The target is the lipopolysaccharide transport periplasmic protein LptA, from bacteria.

Target sequence: MNAENMKKEVHFLGNVMIKQANNWLHGDKVIVYFDENNATNKYEAIGKVTFEFKKEKSFYKGSANKVTYFPVKSQYILTGKAVIDDQVNKRHVNGDEIVFDMLTGNANVKGSRKKPVKFIFDMENAK

Starting nanobody, numbered sequentially along the chain: QVQLQESGGGLVQAGGSLRLSCAVSGSSVKFLSMDWYRQAPGKQRELVASLMSDGIEIYADSVKGRFTITRDNAKNTVYLQMNSLKPEDTAVYYCHAVARSRRNPDELDHYWGQGTQVTVSS

The two are predicted to dock like this:
């Protein structure tokens, strides 16, 4: 047992899948971080991470070396060879780090001078 | 203080189904992160499925699409529905919970059930 901050972490090794409703994310391992109230602070999926996010009229596929999910913010940070593809509207975003906001559909490549990429988002899927 | 009691194990033919139950006492299941682990003879204990308090589910690749973890807050019980069972699923299945320690808020308390045997014959 490591005496460091790993006491606040649970590690799931051996090719794991995170599922929330119709959304799936797969990685070589997952680390769950807890806050002082036993609520989940963030999730990290590490190693050849792939994902598919589906809503009624939206379909995103993506990959990265690591994906960090902050459930309170509904925010994903994709790190290392990061890619998001909008399968419906045929939009593609890639970079070293992409911040994806699930509530707005915005994808922002960190360190880029370009404007955030806004995926075409059917407002009927916002429910 | 948290206590976990598994049930529902048994002998089943390959391709069959079982549902495991984990009754929780000493805390409300909706505030816990609840897991199922399994251990086959001669192997290390491994994750099968996890259900976080926020509703996120985590599955080992070996069981994805076949197993489903759920909870019933009214019965304070967590379930593992196991479908399309294979001989390699044969193991003792353990219910596990993670909670923040009341005595030391910088630590996590881990709670384990006694396990239930699942045997899948070919």
């Amino acid at each position: 047992m490591n005496a460091e901050n790993m006491k606040k972490e649970v590690h799931f090794l051996g090719n794991v899948m995170i599922k929330q409703a119709n959304n799936w994310l797969h990685g070589d391992k997952v680390i769950v971080y807890f806050d002082e109230n036993n609520a989940t602070n963030k999730y990290e999926a590490i190693g050849k991470v792939t994902f598919e996010f589906k809503k009624e009229k939206s379909f995103y596929k993506g990959s990265a070396n690591k994906v960090t999910y902050f459930p309170v913010k509904s925010q994903y940070i994709l790190t290392g060879k990061a890619v998001i593809d909008d399968q419906v509207n045929k939009r593609h975003v890639n970079g070293d780090e992409i911040v994806f906001d699930m509530l707005t559909g915005n994808a922002n490549v960190k360190g880029s001078r370009k404007k955030p990429v806004k995926f075409i988002f059917d407002m009927e899927n916002a429910k | 203080q948290v206590q976990l009691q598994e049930s529902g194990g048994g002998l089943v033919q390959a391709g069959g189904s079982l549902r495991l139950s984990c009754a929780v006492s000493g805390s409300s299941v909706k505030f816990l992160s609840m897991d199922w682990y399994r251990q086959a003879p001669g192997k290390q204990r491994e994750l099968v499925a996890s259900l976080m308090s926020d509703g996120i589910e985590i599955y080992a690749d070996s069981v994805k699409g076949r197993f489903t973890i759920t909870r019933d807050n009214a019965k304070n019980t967590v379930y593992l529905q196991m479908n399309s069972l294979k001989p390699e699923d044969t193991a003792v299945y353990y219910c596990h919970a993670v909670a923040r320690s009341r005595r030391n808020p910088d630590e996590l308390d881990h709670y384990w059930g006694q396990g239930t045997q699942v045997t899948v014959s070919s």

All structures and changes in binding described here come from computation, and none has been measured.

Round 1 makes the mutation S53A in the nanobody's CDR2. The variant is predicted to bind the target about as well as the running best, for now the starting design, which stays in place. Ser53 only grazes the target's Asn38, and alanine finds no lasting partner, so the hydroxyl seems to contribute little. Elsewhere, the binder's Asp106 loses its salt bridge to the target's Lys8, while the binder's Tyr37, His96 and His110 settle against the target's Met1.

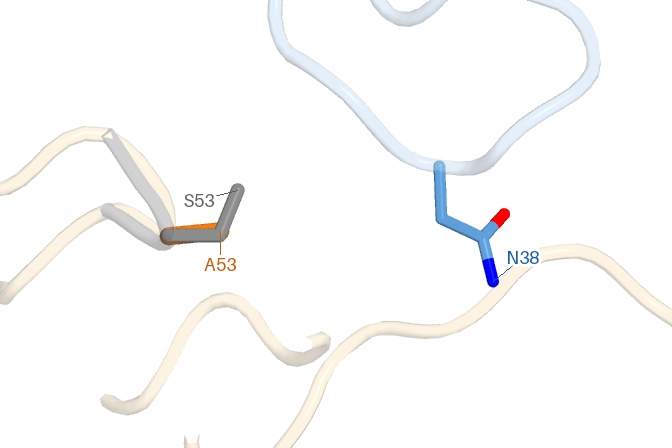
S53A beside the target's Asn38, with the old side chain in gray, the new one in orange and target residues in blue. Each close-up shows one of several predicted models, with close polar atoms joined by dashes; a bond that most other predictions lack is treated as absent in the text.

Round 2 pairs F31Y in CDR1 with R100W in CDR3. Incorporating them is predicted to leave affinity essentially unchanged, and neither is kept. Phe31 makes a backbone hydrogen bond to the target's Asn38, which Tyr31 lacks. Arg100 rests on the target's Glu36 and hydrogen bonds to its backbone, whereas tryptophan lies against the target's Lys8, Phe34 and Asn38. The binder's Ser33 and Leu108 also lose some packing, so gains and losses may cancel.

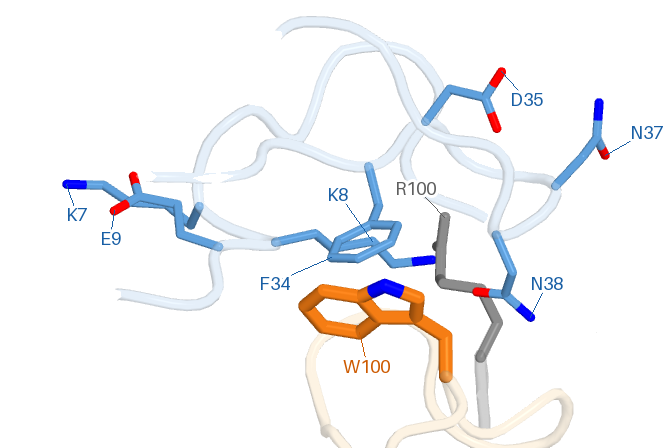
R100W among the target's Lys8, Phe34, Asn38 and their neighbors.

Round 3 examines S50I in CDR2 together with D106W in CDR3. Predicted binding is greatly diminished, and both are dropped. In the running best, the small Ser50 sits against the target's Phe12, and Asp106 pairs its negative charge with the target's Lys8. The variant cannot be placed on the target with confidence. Crowding at Phe12 is plausible, as is a poor fit for the tryptophan, but the two cannot be separated.

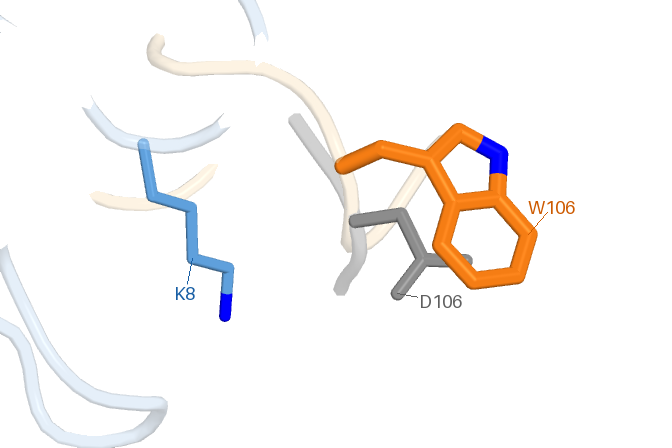
D106W and the target's Lys8.

Round 4 tries I58W in CDR2. This variant is expected to bind far less avidly than the running best and is set aside. Ile58 makes a hydrophobic contact with the target's Phe12, and with tryptophan no reliable binding arrangement emerges. Both side chains are nonpolar, so the likely problem is shape: a broad, rigid indole may not fit where a compact isoleucine does.

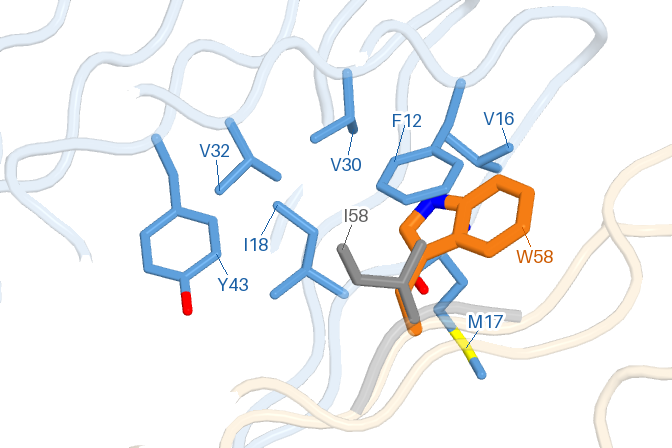
I58W, laid onto the earlier design's pose, with the target's Phe12, Val16, Ile18, Val30, Val32 and Tyr43.

Round 5 brings I56Y, also in CDR2. Incorporating it is expected to reduce affinity sharply, so isoleucine stays. Ile56 nestles against the target's Gln20, Tyr43 and Tyr69. Another aromatic ring might seem a natural partner for those tyrosines, yet the modelled complex becomes too uncertain to read. This spot, too, may suit a branched aliphatic side chain better than a longer ring with a polar tip.

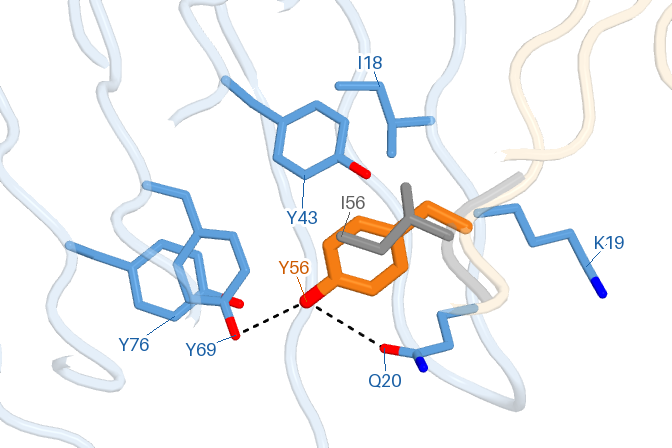
I56Y near the target's Gln20, Tyr43 and Tyr69.

Round 6 turns to R100P in CDR3. Predicted binding is enhanced, and the variant becomes the running best. Arginine's packing and hydrogen bond with the target's Glu36 give way to proline resting on the target's Asn38. Farther along the loop, the binder's Pro105 gains a backbone hydrogen bond to the target's Lys8, while Asp106 gives up its salt bridge to that lysine. Proline restricts the backbone, so it may hold CDR3 in a shape that suits this surface.

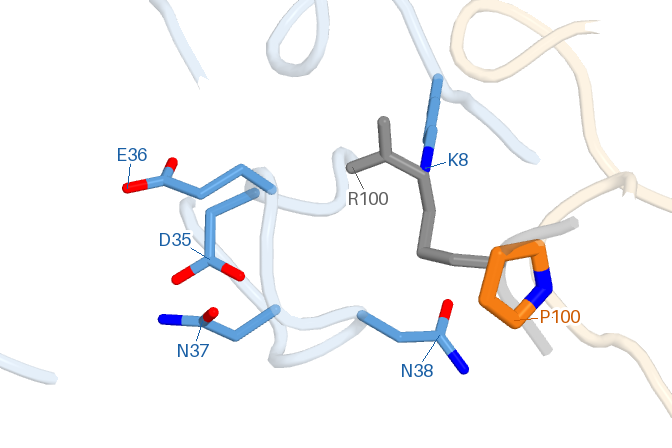
R100P with the target's Lys8, Glu36 and Asn38.

Round 7 makes V98A in CDR3. The variant is predicted to bind less avidly than the running best and is not carried forward. Val98 leans on the target's Val10, a simple hydrophobic pairing. Alanine loses that contact and merely brushes the target's Asn38, and the binder's Leu108 comes off the target's Phe34. Removing valine's methyl groups probably leaves this nonpolar patch underfilled.

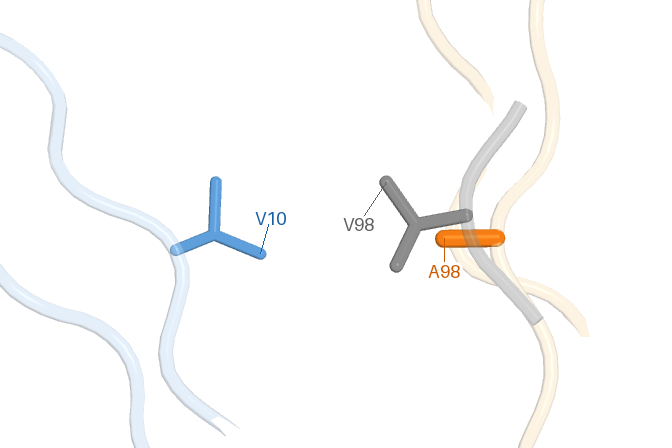
V98A and the target's Val10.

Round 8 combines L32K in CDR1 with Y59L in CDR2. Incorporating the pair is predicted to boost affinity, and both join R100P in the running best. Leu32 has no stable contact with the target, but lysine lies along the target's Phe34 and hydrogen bonds to the backbone of its Asn38, a good use of a long nonpolar stem with a polar end. Leu59 loses tyrosine's packing on the target's Met17 but retains the backbone-to-backbone hydrogen bond with it. Next door, the binder's Ile58 picks up the target's Val16. Because the mutations arrive together, neither can claim the gain alone.

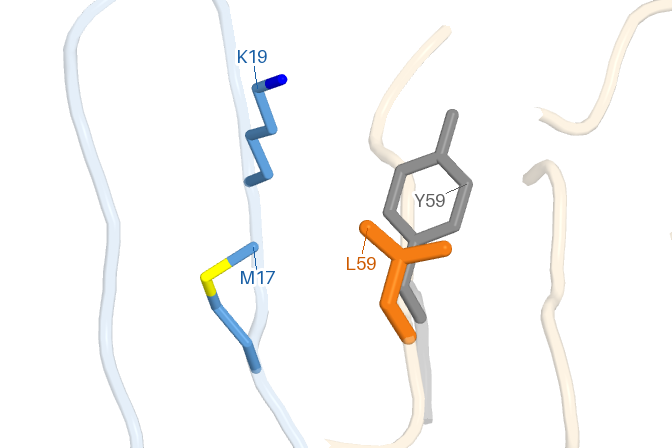
Y59L alongside the target's Met17 and Lys19.

Round 9 examines V98L and P100Y, both in CDR3. Computed binding is diminished, and the running best stands. Leucine still meets the target's Val10, and tyrosine keeps proline's contact with the target's Asn38 while also reaching its Lys8. The binder's Ile58, however, slips off the target's Val16. Larger side chains bring no advantage here, perhaps because proline's restraint is gone or because leucine fits less neatly than valine.

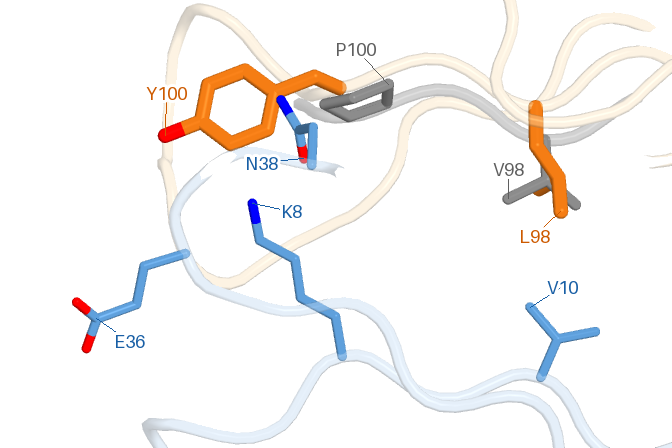
P100Y and V98L with the target's Lys8, Val10, Glu36 and Asn38.

Round 10 tests P105W in CDR3. The variant is predicted to bind less avidly than the running best, so proline remains. Both residues make a backbone hydrogen bond to the target's Lys8, and the large indole adds no steady packing. The contacts do not explain the decline, though the loop may miss proline's stiffness.

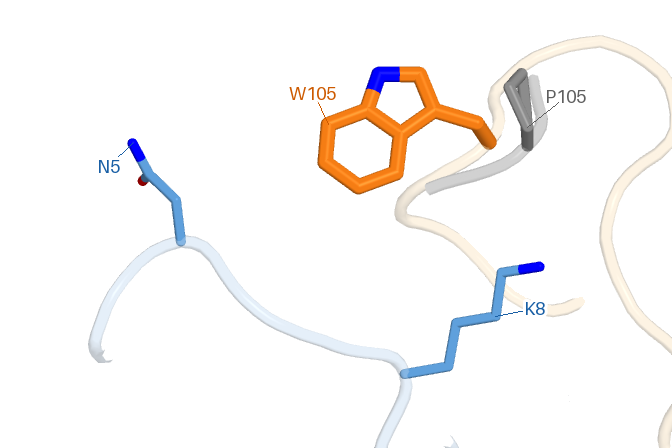
P105W near the target's Asn5 and Lys8.

Round 11 returns to V98A, now with L32K and Y59L present. Incorporating it is again expected to reduce affinity, and valine is retained. Alanine leaves the target's Val10 and finds no firm substitute. The binder's Lys32 and Pro105 lose their hydrogen bonds to the target's Asn38 and Lys8, respectively, and its Ile58 trades the target's Val16 for Tyr43. The same result in two backgrounds suggests that this small hydrophobic contact helps seat the wider interface.

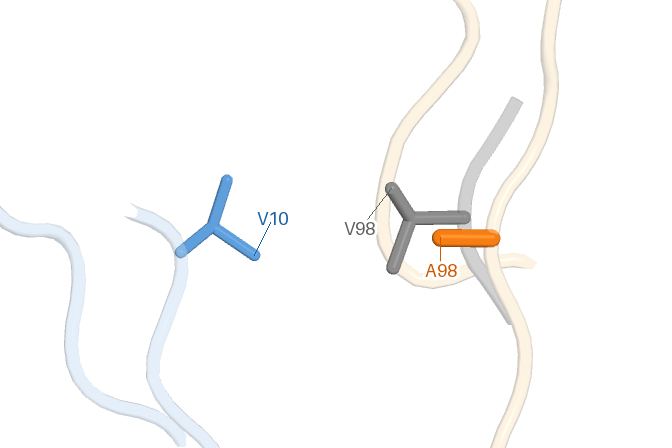
V98A in the updated design, with the target's Val10.

Round 12 looks at D106V in CDR3. Predicted binding is diminished, and the mutation is discarded. At this stage Asp106 only skims the target's Met6, Lys7 and Lys8, and valine is just as loosely engaged with the two lysines. Direct contacts therefore say little. A negative charge may be useful near these positive residues even without a fixed salt bridge, or valine may suit the loop's shape less well.

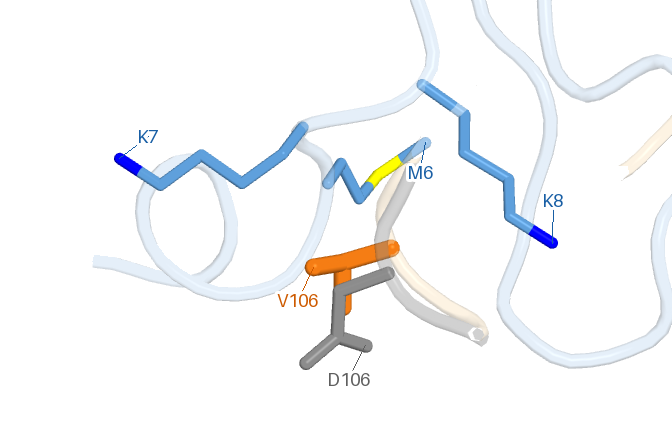
D106V beside the target's Met6, Lys7 and Lys8.

Round 13 makes M52I in CDR2. The variant is expected to bind about as well as the running best, which keeps its methionine. Met52 fits against the target's Phe12, Val32 and Tyr43, and isoleucine preserves all of these while adding Phe34. The binder's Asp54 gains packing on the target's Thr40, but its Leu108 leaves Phe34. This hydrophobic patch appears to accept either medium-sized nonpolar side chain.

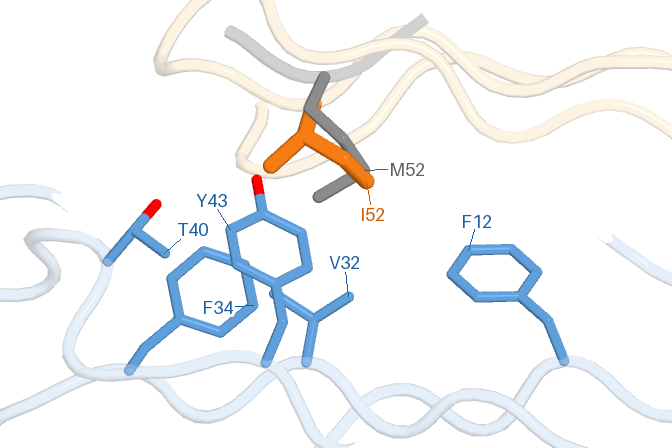
M52I among the target's Phe12, Val32, Phe34, Thr40 and Tyr43.

Round 14 introduces E57G in CDR2. Incorporating it is predicted to cause a large drop in affinity, so glutamate stays. Glu57 forms a backbone-to-backbone hydrogen bond with the target's Lys19, and glycine forms it too, so the contacts leave the drop unexplained. Glycine's flexibility could make it costlier to hold this stretch against the target's strand, and the mutation also removes a negative charge beside the lysine.

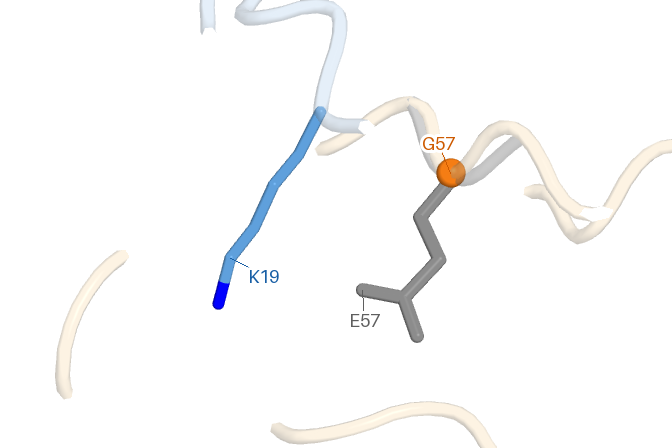
E57G and the target's Lys19.

Round 15 examines S33R in CDR1. Predicted binding is greatly enhanced, and the variant becomes the running best. Ser33 has no persistent contact by now, whereas the much longer arginine hydrogen bonds to the target's Asn5, and the nanobody shifts on the target. Its framework residue Leu47 now packs against the target's Met1 and pairs with it backbone to backbone, while Lys32 hydrogen bonds to the target's Asn38 itself instead of to its backbone. The binder's Met52 and Ile58 let go of the target's Phe12 and Val16, respectively. The gain probably reflects this broader engagement of the target's N-terminal strand as well as the arginine's own bond.

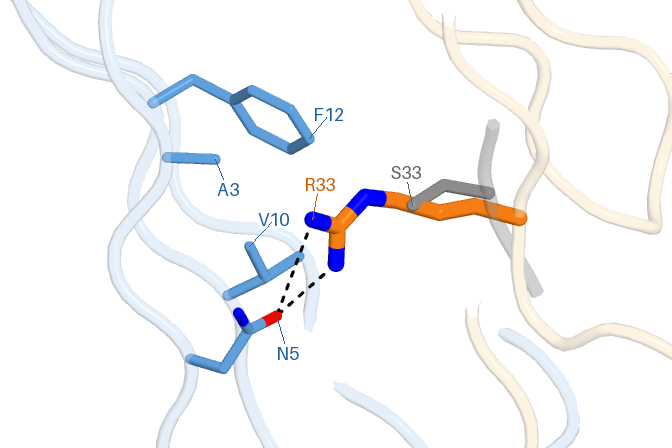
S33R with the target's Ala3, Asn5, Val10 and Phe12.

The best design overall carries L32K, S33R, Y59L and R100P. It is predicted to bind far better than the starting nanobody, and its interface is modelled with confidence.

Final sequence: QVQLQESGGGLVQAGGSLRLSCAVSGSSVKFKRMDWYRQAPGKQRELVASLMSDGIEILADSVKGRFTITRDNAKNTVYLQMNSLKPEDTAVYYCHAVAPSRRNPDELDHYWGQGTQVTVSS

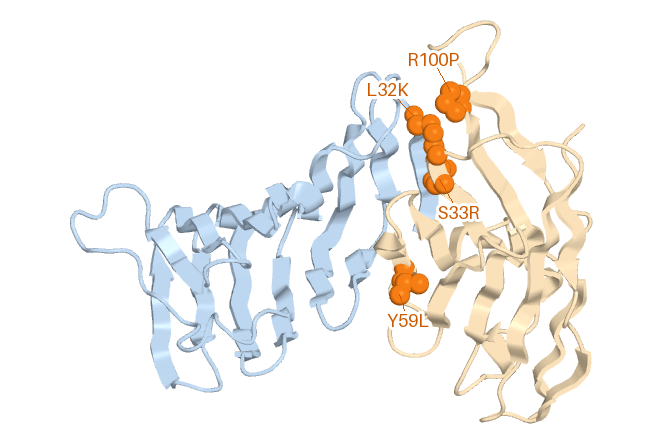
The whole final complex, with the target in pale blue, the binder in pale orange and the side chains that differ from the start as orange spheres.

For this target, the predictions favor a binder that pairs with an exposed strand and covers the neighboring hydrophobic surface with modestly sized side chains. The binder's Glu57, Leu59 and Asp61 make backbone hydrogen bonds with the target's Lys19, Met17 and Asn15, and glycine at 57 is best avoided. Isoleucine suits binder position 56, against the target's Tyr43 and Tyr69, and position 58, against its Phe12. Large aromatics at either fare very poorly, while position 52 takes methionine or isoleucine.

In CDR1, the predictions favor long side chains with polar ends: arginine at 33 reaching the target's Asn5, and lysine at 32 spanning its Phe34 and Asn38, though the lysine is only tested alongside Y59L. In CDR3, they favor prolines at 100 and 105, valine over alanine at 98, and aspartate at 106, which forms a salt bridge with the target's Lys7 in the final model. Bulk added simply to touch more of the target is worth avoiding, since no variant with a new tryptophan or tyrosine improves predicted binding.